# A minibinder at the surface of OHCU decarboxylase

The target is 2-oxo-4-hydroxy-4-carboxy-5-ureidoimidazoline (OHCU) decarboxylase from Actinomycetes.

Target sequence: MGLEGFNAVDAGSARGELLTCCDVPWWADRLVEGRPYPDLAALLDAADEALGELTDADVDRALDAHPRIGDRATGQSATEQGAVRRDTKTLAALAEVNRRYEKRFDRVFLICATGLGADEILAAAERRLGNDDAGERAVVRDELRKIALLRLRKVVGG

Starting binder sequence: GLSPSERAKRRAELEELLEWIKYDAKIFAPQMGVENPEEYSDEDGDDVVSQLVRAQKEIRRELAQ

Modelled complex:
Amino acid sequence: MGLEGFNAVDAGSARGELLTCCDVPWWADRLVEGRPYPDLAALLDAADEALGELTDADVDRALDAHPRIGDRATGQSATEQGAVRRDTKTLAALAEVNRRYEKRFDRVFLICATGLGADEILAAAERRLGNDDAGERAVVRDELRKIALLRLRKVVGG
Amino acid sequence: GLSPSERAKRRAELEELLEWIKYDAKIFAPQMGVENPEEYSDEDGDDVVSQLVRAQKEIRRELAQ
């Protein structure tokens, strides 16, 4: 819906679009209350400022909106026996590292994946498995911020 | 080739792998702002979602044999 449409649509509809970007109600409500925005940059700046105010509980809520691999533990067999191609083998390994991350940190492995291939994501996940909880929470906040702004740009840039 | 039991095991392994790859596409698509990975796919793309969709096609092709 472009920016003009976002500024003009009923508050409930605008809120719904914002929740698809980051599922934190007060964040969405603040951005609705800030309408109208003069340009996309103003909206993104307001969104980013509010993202900086998320509590750990807000972040946890936002992560719950992302699908998790959960307890699907059987992928190890397929990963070990290899895929039909080299790139498929890497993708199966990615499934396994996601499972390990979720087991270690009890939350979805979140990374802004724009422009990243499976090898890059696998390498990032392996590095992040080495983080302590506080360090990893800081990384998660940064990735959540990037994903939320990317999604918001798509919602109102169209 | 493979014996009947080996073919059954290979098929089961491919089906399991396909489910993992389908699910990973659903995990990563929202993380790059893609709502439906099947509508996104770029045959030559280097991004992870394009890679996952191509892998699904390859596995389905093998399962069809």
């Amino acid at each position: 819906m472009g920016l003009e449409g976002f500024n003009a649509v009923d508050a409930g509809s605008a809120r719904g679009e914002l929740l698809t970007c980051c599922d934190v109600p007060w964040w969405a409500d603040r951005l609705v209350e800030g309408r109208p925005y003069p340009d996309l940059a103003a909206l993104l700046d307001a969104a980013d400022e509010a993202l900086g105010e998320l509590t750990d509980a807000d972040v946890d809520r936002a992560l719950d909106a992302h699908p998790r691999i959960g307890d699907r533990a059987t992928g190890q067999s397929a990963t070990e026996q290899g895929a039909v191609r080299r790139d498929t083998k890497t993708l199966a390994a990615l499934a396994e590292v996601n499972r390990r991350y979720e087991k270690r940190f009890d939350r979805v492995f979140l990374i802004c994946a724009t422009g990243l291939g499976a090898d890059e994501i696998l390498a990032a996940a392996e590095r992040r498995l080495g983080n302590d909880d506080a360090g990893e929470r800081a990384v998660v906040r940064d990735e959540l911020r990037k994903i939320a702004l990317l999604r918001l740009r798509k919602v109102v840039g169209g | 080739g493979l014996s009947p039991s080996e073919r059954a095991k290979r098929r089961a392994e491919l089906e399991e792998l396909l489910e993992w790859i389908k699910y990973d596409a659903k995990i990563f698509a929202p993380q790059m702002g893609v709502e439906n990975p099947e509508e996104y796919s770029d045959e030559d793309g280097d991004d992870v979602v394009s890679q996952l969709v191509r892998a699904q096609k390859e596995i389905r092709r093998e399962l069809a044999q």

Every structure and outcome here is a computed prediction, and none rests on a measured affinity.

## The target loop from F109 to G117

The first trial makes two mutations in the binder, Q31→V/V48→W. Q31, in helix 1, hydrogen-bonds to the backbone of target F109, I111 and A113 and rests against L110 and I147. V48, in helix 2, makes a backbone hydrogen bond with target L116 and packs against G117, A118 and I121. The pair scores below the starting design, which remains the working design. No reliable binding pose emerges. Valine cannot supply glutamine's side-chain hydrogen bonds and tryptophan may crowd its site, so either could be responsible.

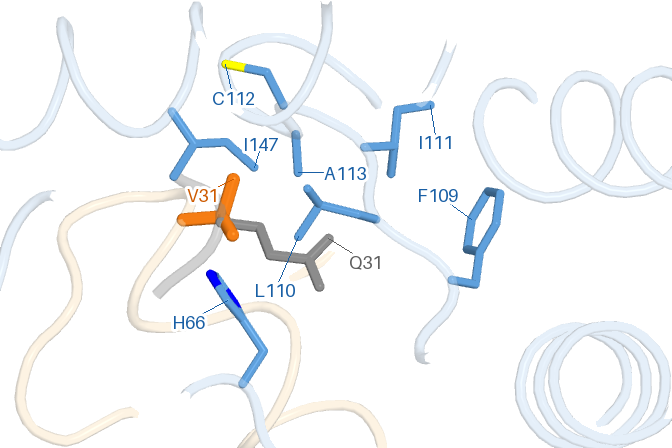
Q31→V, laid onto the earlier pose, by target F109 to A113, with the old side chain gray, the new one orange and target residues blue. Here and below, any dashes link polar atoms that lie close in one sampled model; the text counts only contacts that most of the models share.

## Helix 1 along the target's R72–A95 surface

R10→N replaces a helix 1 arginine that only grazes target Q81, A83 and V84. Predicted binding is essentially unchanged, and the mutation is not kept. Asparagine makes no lasting contact, which suggests that the arginine contributes little here.

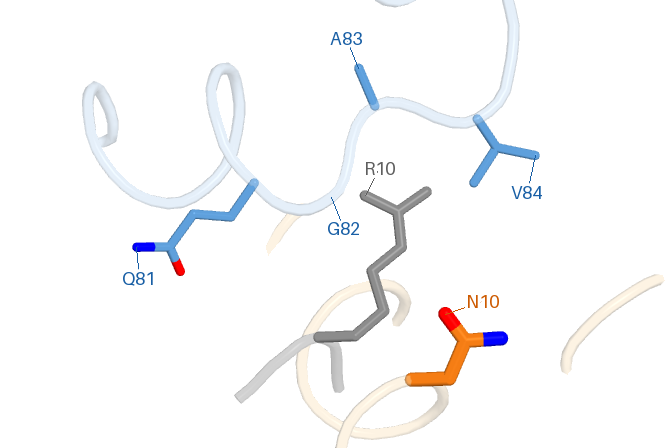
R10→N beside target Q81, G82, A83 and V84.

Further along the helix, W20→D removes a large ring that lies against target R72, T74, G75 and A95. Predicted affinity rises, and this becomes the working design. The aspartate forms a salt bridge with R72. With target R99 also nearby, this patch appears better served by a small acid than by a broad aromatic surface.

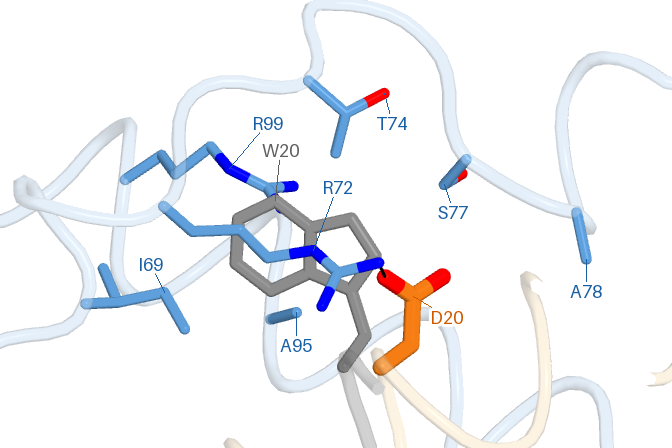
W20→D among target R72, T74, A95 and R99.

The next trial is L17→F/I27→L, both in helix 1. L17 makes only glancing contact with target A78, T88 and A92, while I27 leans on target I69. The calculation favors the pair, and both are carried forward. F17 packs against target V84, T88, L91 and A92, whereas L27 merely brushes H66, N98, V108 and F109. Binder D20 also gains a hydrogen bond to the backbone of target G75. Fuller nonpolar packing by the ring is a plausible cause, although neither mutation is tested alone.

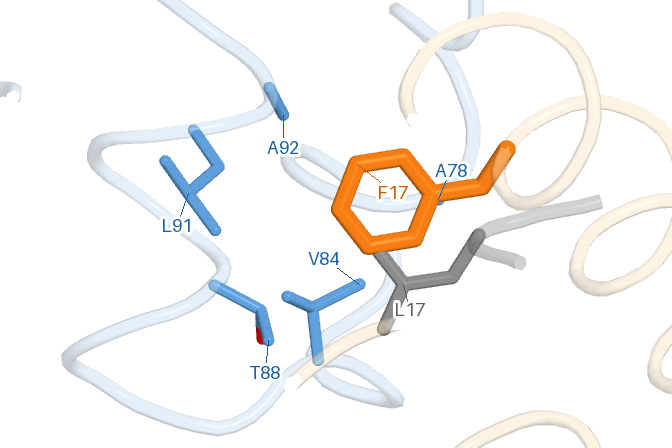
L17→F against target A78, V84, T88, L91 and A92.

## Helix 2 and the end of helix 1

Q56→M alters a helix 2 residue with no persistent target contact. The variant scores level with the working design and is set aside. Methionine does not engage the target either, and small contact shifts elsewhere have no evident net effect.

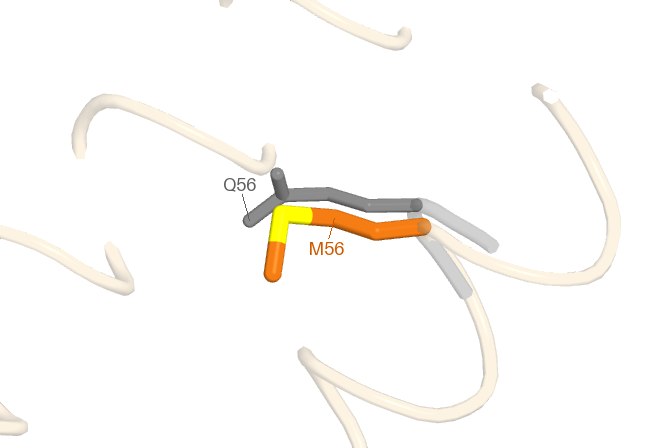
Q56→M, with no target residue close enough to be drawn.

F28→W/P30→K changes the end of helix 1. F28 sits in a hydrophobic pocket formed by target L94, F109, I111 and I121. P30 touches target H66, and its backbone accepts a hydrogen bond from R151. The result is a large predicted loss, and the pair is dropped. W28 occupies the same pocket and reaches target A113, while K30 keeps the backbone bond but loses H66. The larger ring may strain the fit, or the lysine may be repelled by R151; the trial cannot separate these effects.

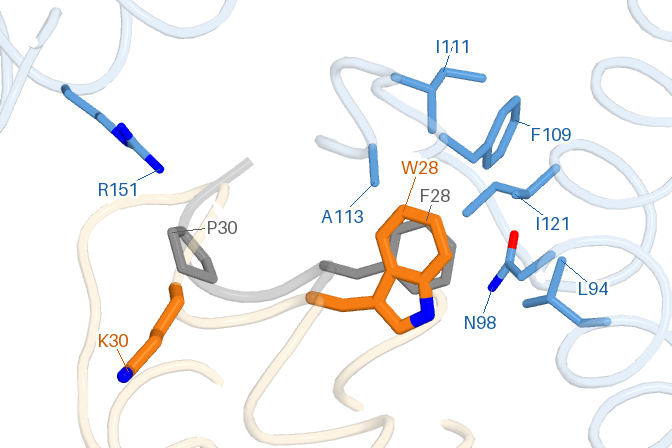
F28→W/P30→K near target L94, F109, I111, I121 and R151.

L27→M/F28→L revisits that pocket and also replaces the leucine that skims target H66, N98, V108 and F109. Predicted binding is much weaker, so the working design stands. The variant has no dependable pose. Leucine may fill the pocket less completely than a flat phenyl ring, though the flexible methionine could share the blame.

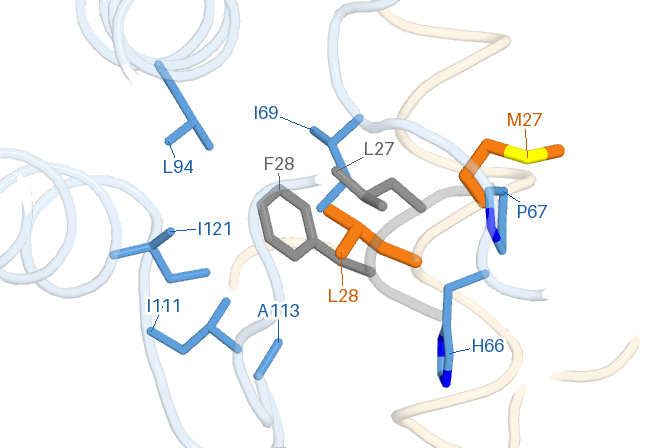
L27→M/F28→L near target H66, I69, L94, I111 and I121.

## The edges of the interface and the R72 patch

E13→L/E58→Y replaces an acid in each helix. E13 lightly touches target S77, A78 and Q81, and E58 forms a salt bridge with target R85 while lying near the like-charged D87. The calculation shows no clear preference, and neither mutation is retained. L13 packs against target S77, A78, Q81 and A83. Y58 lies on V84, R85 and T88 and hydrogen-bonds to the R85 backbone. The added packing may simply offset the lost salt bridge and the contacts that lapse elsewhere.

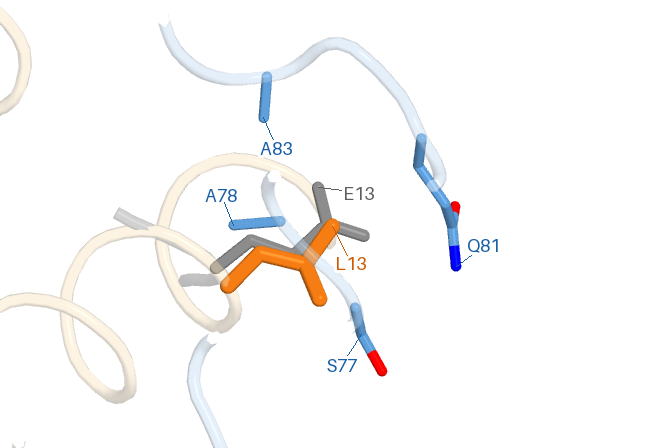
E13→L beside target S77, A78, Q81 and A83.

E19→W replaces a helix 1 glutamate at the fringe of target R72. Predicted affinity falls, and the glutamate stays. Tryptophan does pack against target I69 and R72, so added contact is not sufficient. A negative charge near the arginine may be worth more than the ring's surface.

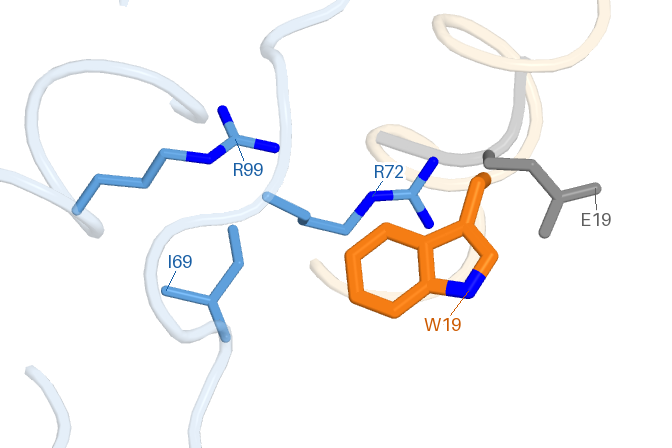
E19→W near target I69, R72 and R99.

In D20→K/Q51→I, the first mutation replaces the aspartate that pairs with target R72, bonds to the G75 backbone and touches T74 and A95. The second removes a helix 2 glutamine that hydrogen-bonds to the backbone of target A118. The pair is strongly disfavored by the calculation and is discarded. No convincing pose remains. Lysine would put a positive charge near R72 and R99, a likely penalty, but isoleucine's inability to make a side-chain hydrogen bond may also matter.

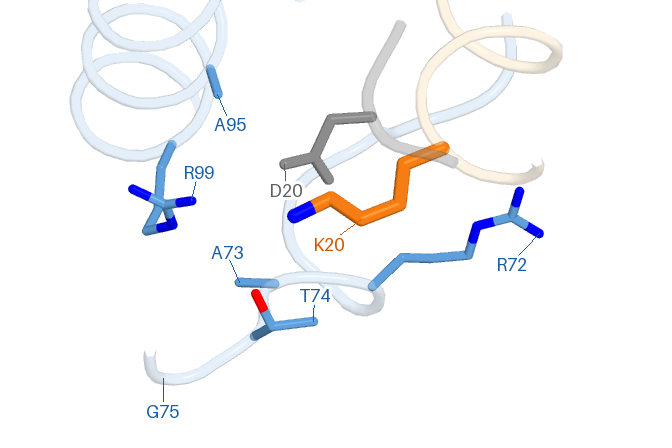
D20→K near target R72, T74, G75, A95 and R99.

## The F109 pocket and the A83 rim

F28→V changes only the residue seated among target L94, F109, I111 and I121. It scores far below the working design, which keeps its phenylalanine. The prediction no longer settles on a trustworthy pose. A short, branched side chain probably leaves much of the pocket empty, and this single mutation points to F28 as an anchor.

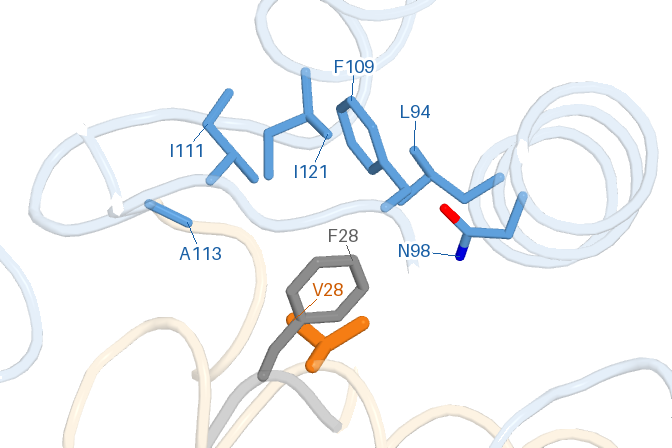
F28→V among target L94, F109, I111, A113 and I121.

R10→W returns to a binder arginine that by now has no regular target contact. Predicted binding is weaker, and the mutation is rejected. The ring reaches target A83, while binder D20 loses T74 and gains a salt bridge with target R99. These contacts do not explain the loss. Since asparagine was tolerated earlier, exposed hydrophobic bulk is a likelier problem than the missing charge.

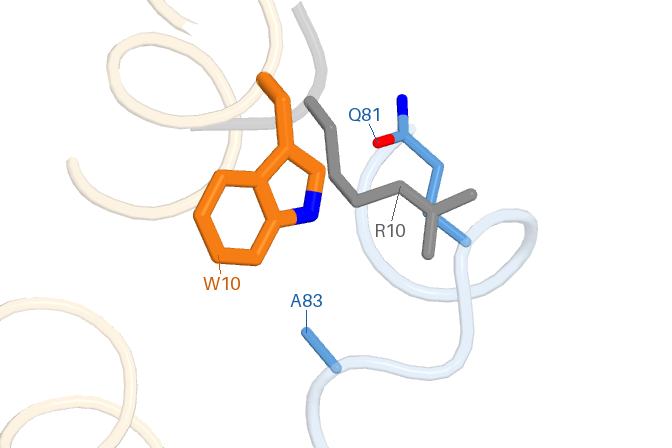
R10→W beside target Q81 and A83.

## The target's P67–I69 loop and the binder's connecting loop

Y23→L replaces a helix 1 tyrosine that packs against target I69 and hydrogen-bonds to E102 and the backbone of P67. Predicted affinity falls sharply, and the tyrosine is retained. Leucine touches only target R72, and nearby binder D20 loses its contacts with T74, G75 and A95. The site seems to need tyrosine's combination of a ring for packing and a polar tip at the right distance.

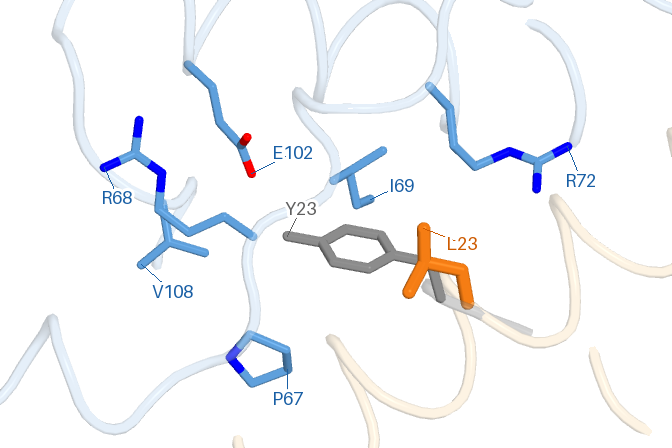
Y23→L near target P67, R68, I69, R72 and E102.

S41→A lies in the loop between the binder's helices, where serine has no stable target contact. It brings a predicted gain and joins the working design. Alanine also stays clear of the target. Elsewhere, binder F17 reaches target T79, I21 packs against L91, and Q51 hydrogen-bonds to D87. An indirect effect on how the helices sit is possible, but no contact at position 41 accounts for the gain.

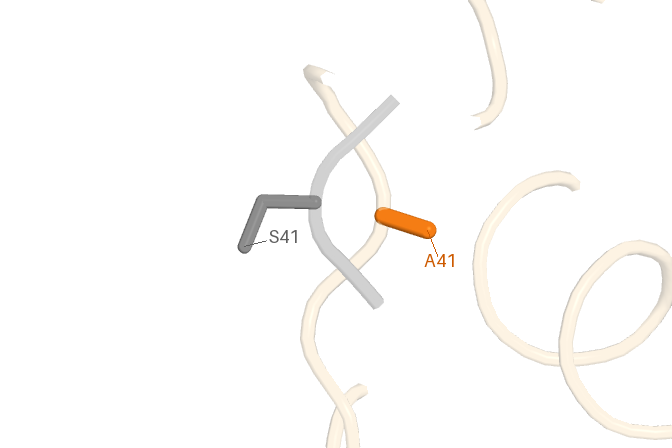
S41→A, with no target residue near enough to be shown.

## The length of helix 1

L14→N/E19→R changes two residues with slight target contact, L14 at A78 and E19 at R72. The calculation gives a large predicted loss, and neither is adopted. The binder lacks a credible pose. Arginine would face a like charge, while asparagine, a poor helix former, may unsettle helix 1.

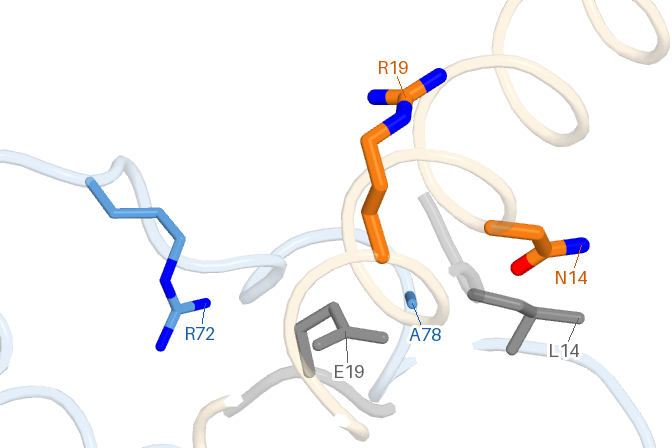
L14→N/E19→R, laid onto the earlier pose, near target R72 and A78.

E19→R is then made alone, replacing the same glutamate beside target R72. This variant scores below the working design and is also left behind. R19 still just brushes R72, and binder I21 and Q51 lose their packing against target L91. Both tryptophan and arginine remove the negative charge here, which supports an electrostatic role for E19. The loss is smaller than in the previous trial, suggesting that L14→N added harm in that pair.

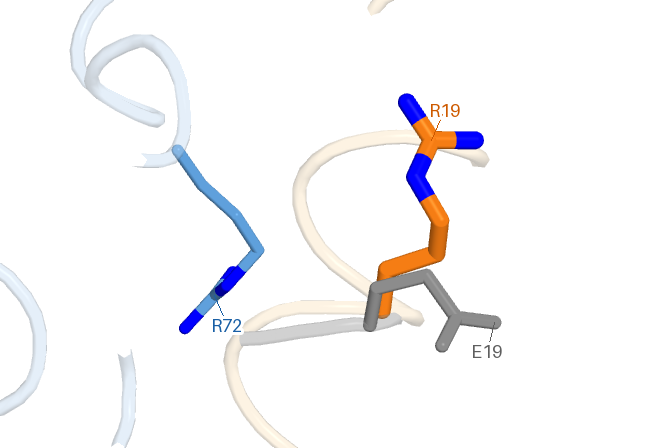
E19→R beside target R72.

I21→L/P30→D alters the isoleucine resting on target L91 and the proline whose backbone bonds to target R151. Predicted binding is stronger, and the pair enters the working design. L21 keeps the L91 contact. D30 preserves the backbone bond and adds a hydrogen bond to target H66, while binder F28 extends to target A113. An acid plausibly suits the neighborhood of H66 and R151, and leucine favors a helix more than isoleucine does, but the credit cannot be divided.

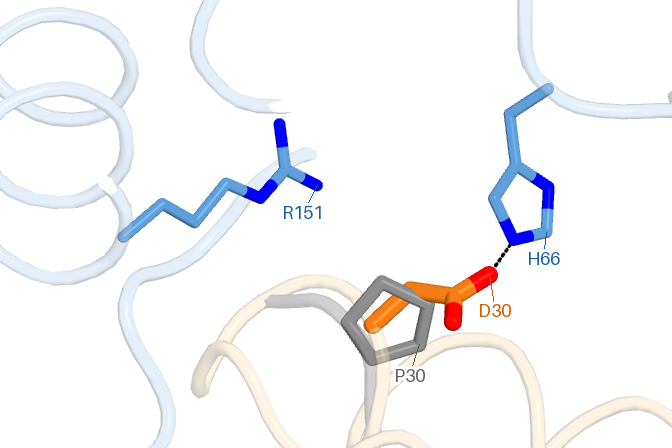
P30→D with target H66 and R151.

E16→R/L27→N replaces a glutamate that grazes target R72 and A73 and a leucine that now packs against target H66. The pair is disfavored by the calculation and is not kept. R16 touches target T74, N27 makes no consistent contact, and binder F28 loses its contact with target F109. Either another positive charge near R72 or the loss of nonpolar support beside the F28 pocket could explain the result.

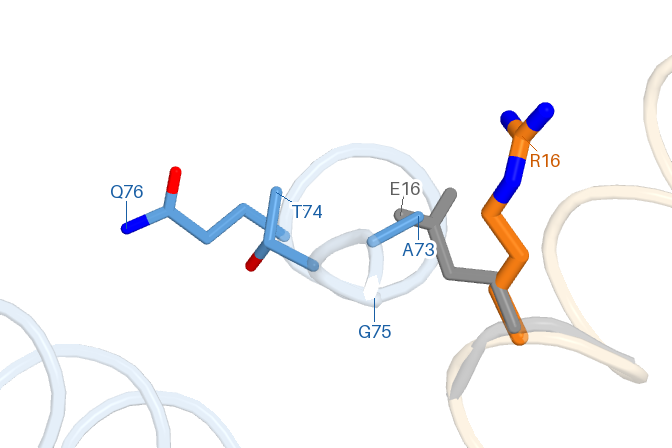
E16→R near target A73, T74, G75 and Q76.

## What the target asks of a binder

The best design overall carries L17→F/W20→D/I21→L/I27→L/P30→D/S41→A. It scores far above the starting design, and its interface is predicted with confidence.

Final binder sequence: GLSPSERAKRRAELEEFLEDLKYDAKLFADQMGVENPEEYADEDGDDVVSQLVRAQKEIRRELAQ

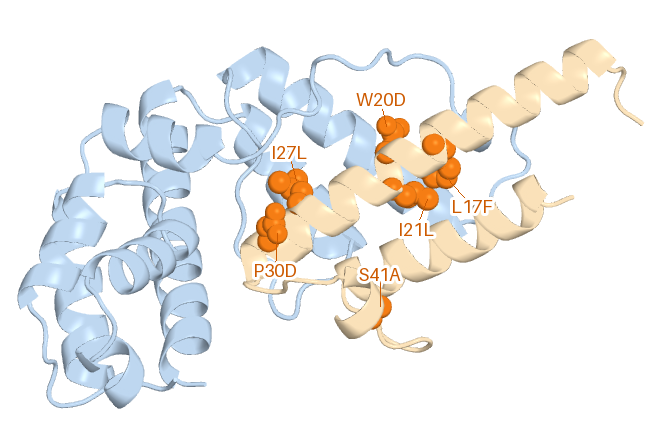
The final complex, with the target pale blue, the binder pale orange and the side chains that differ from the start as orange spheres.

The predictions favor two aromatic anchors on binder helix 1. F28 fills the pocket of target L94, F109, I111, A113 and I121, and Y23 packs along H66, R68 and I69 while hydrogen-bonding to the loop backbone and E102. They also favor acids near the target's arginines, with D20 bridging R72 and R99 and E19 lying beside R72. Alanine is preferred to serine at binder position 41, for reasons that remain unclear.

Other features have support only from paired mutations. These include nonpolar F17, L21 and L27 against target T88/A92, L91 and H66 respectively, and D30 bonded to target H66. The same caution applies to keeping Q31 and Q51, whose amides can bond to the target backbone, and the compact V48 against target G117, A118 and I121.

The calculations argue against smaller aliphatic replacements for binder Y23 or F28, against added positive charge near target R72, and against tryptophan at peripheral positions 10 and 19. On this surface, they favor matched charge and a well-filled pocket over simply adding contact.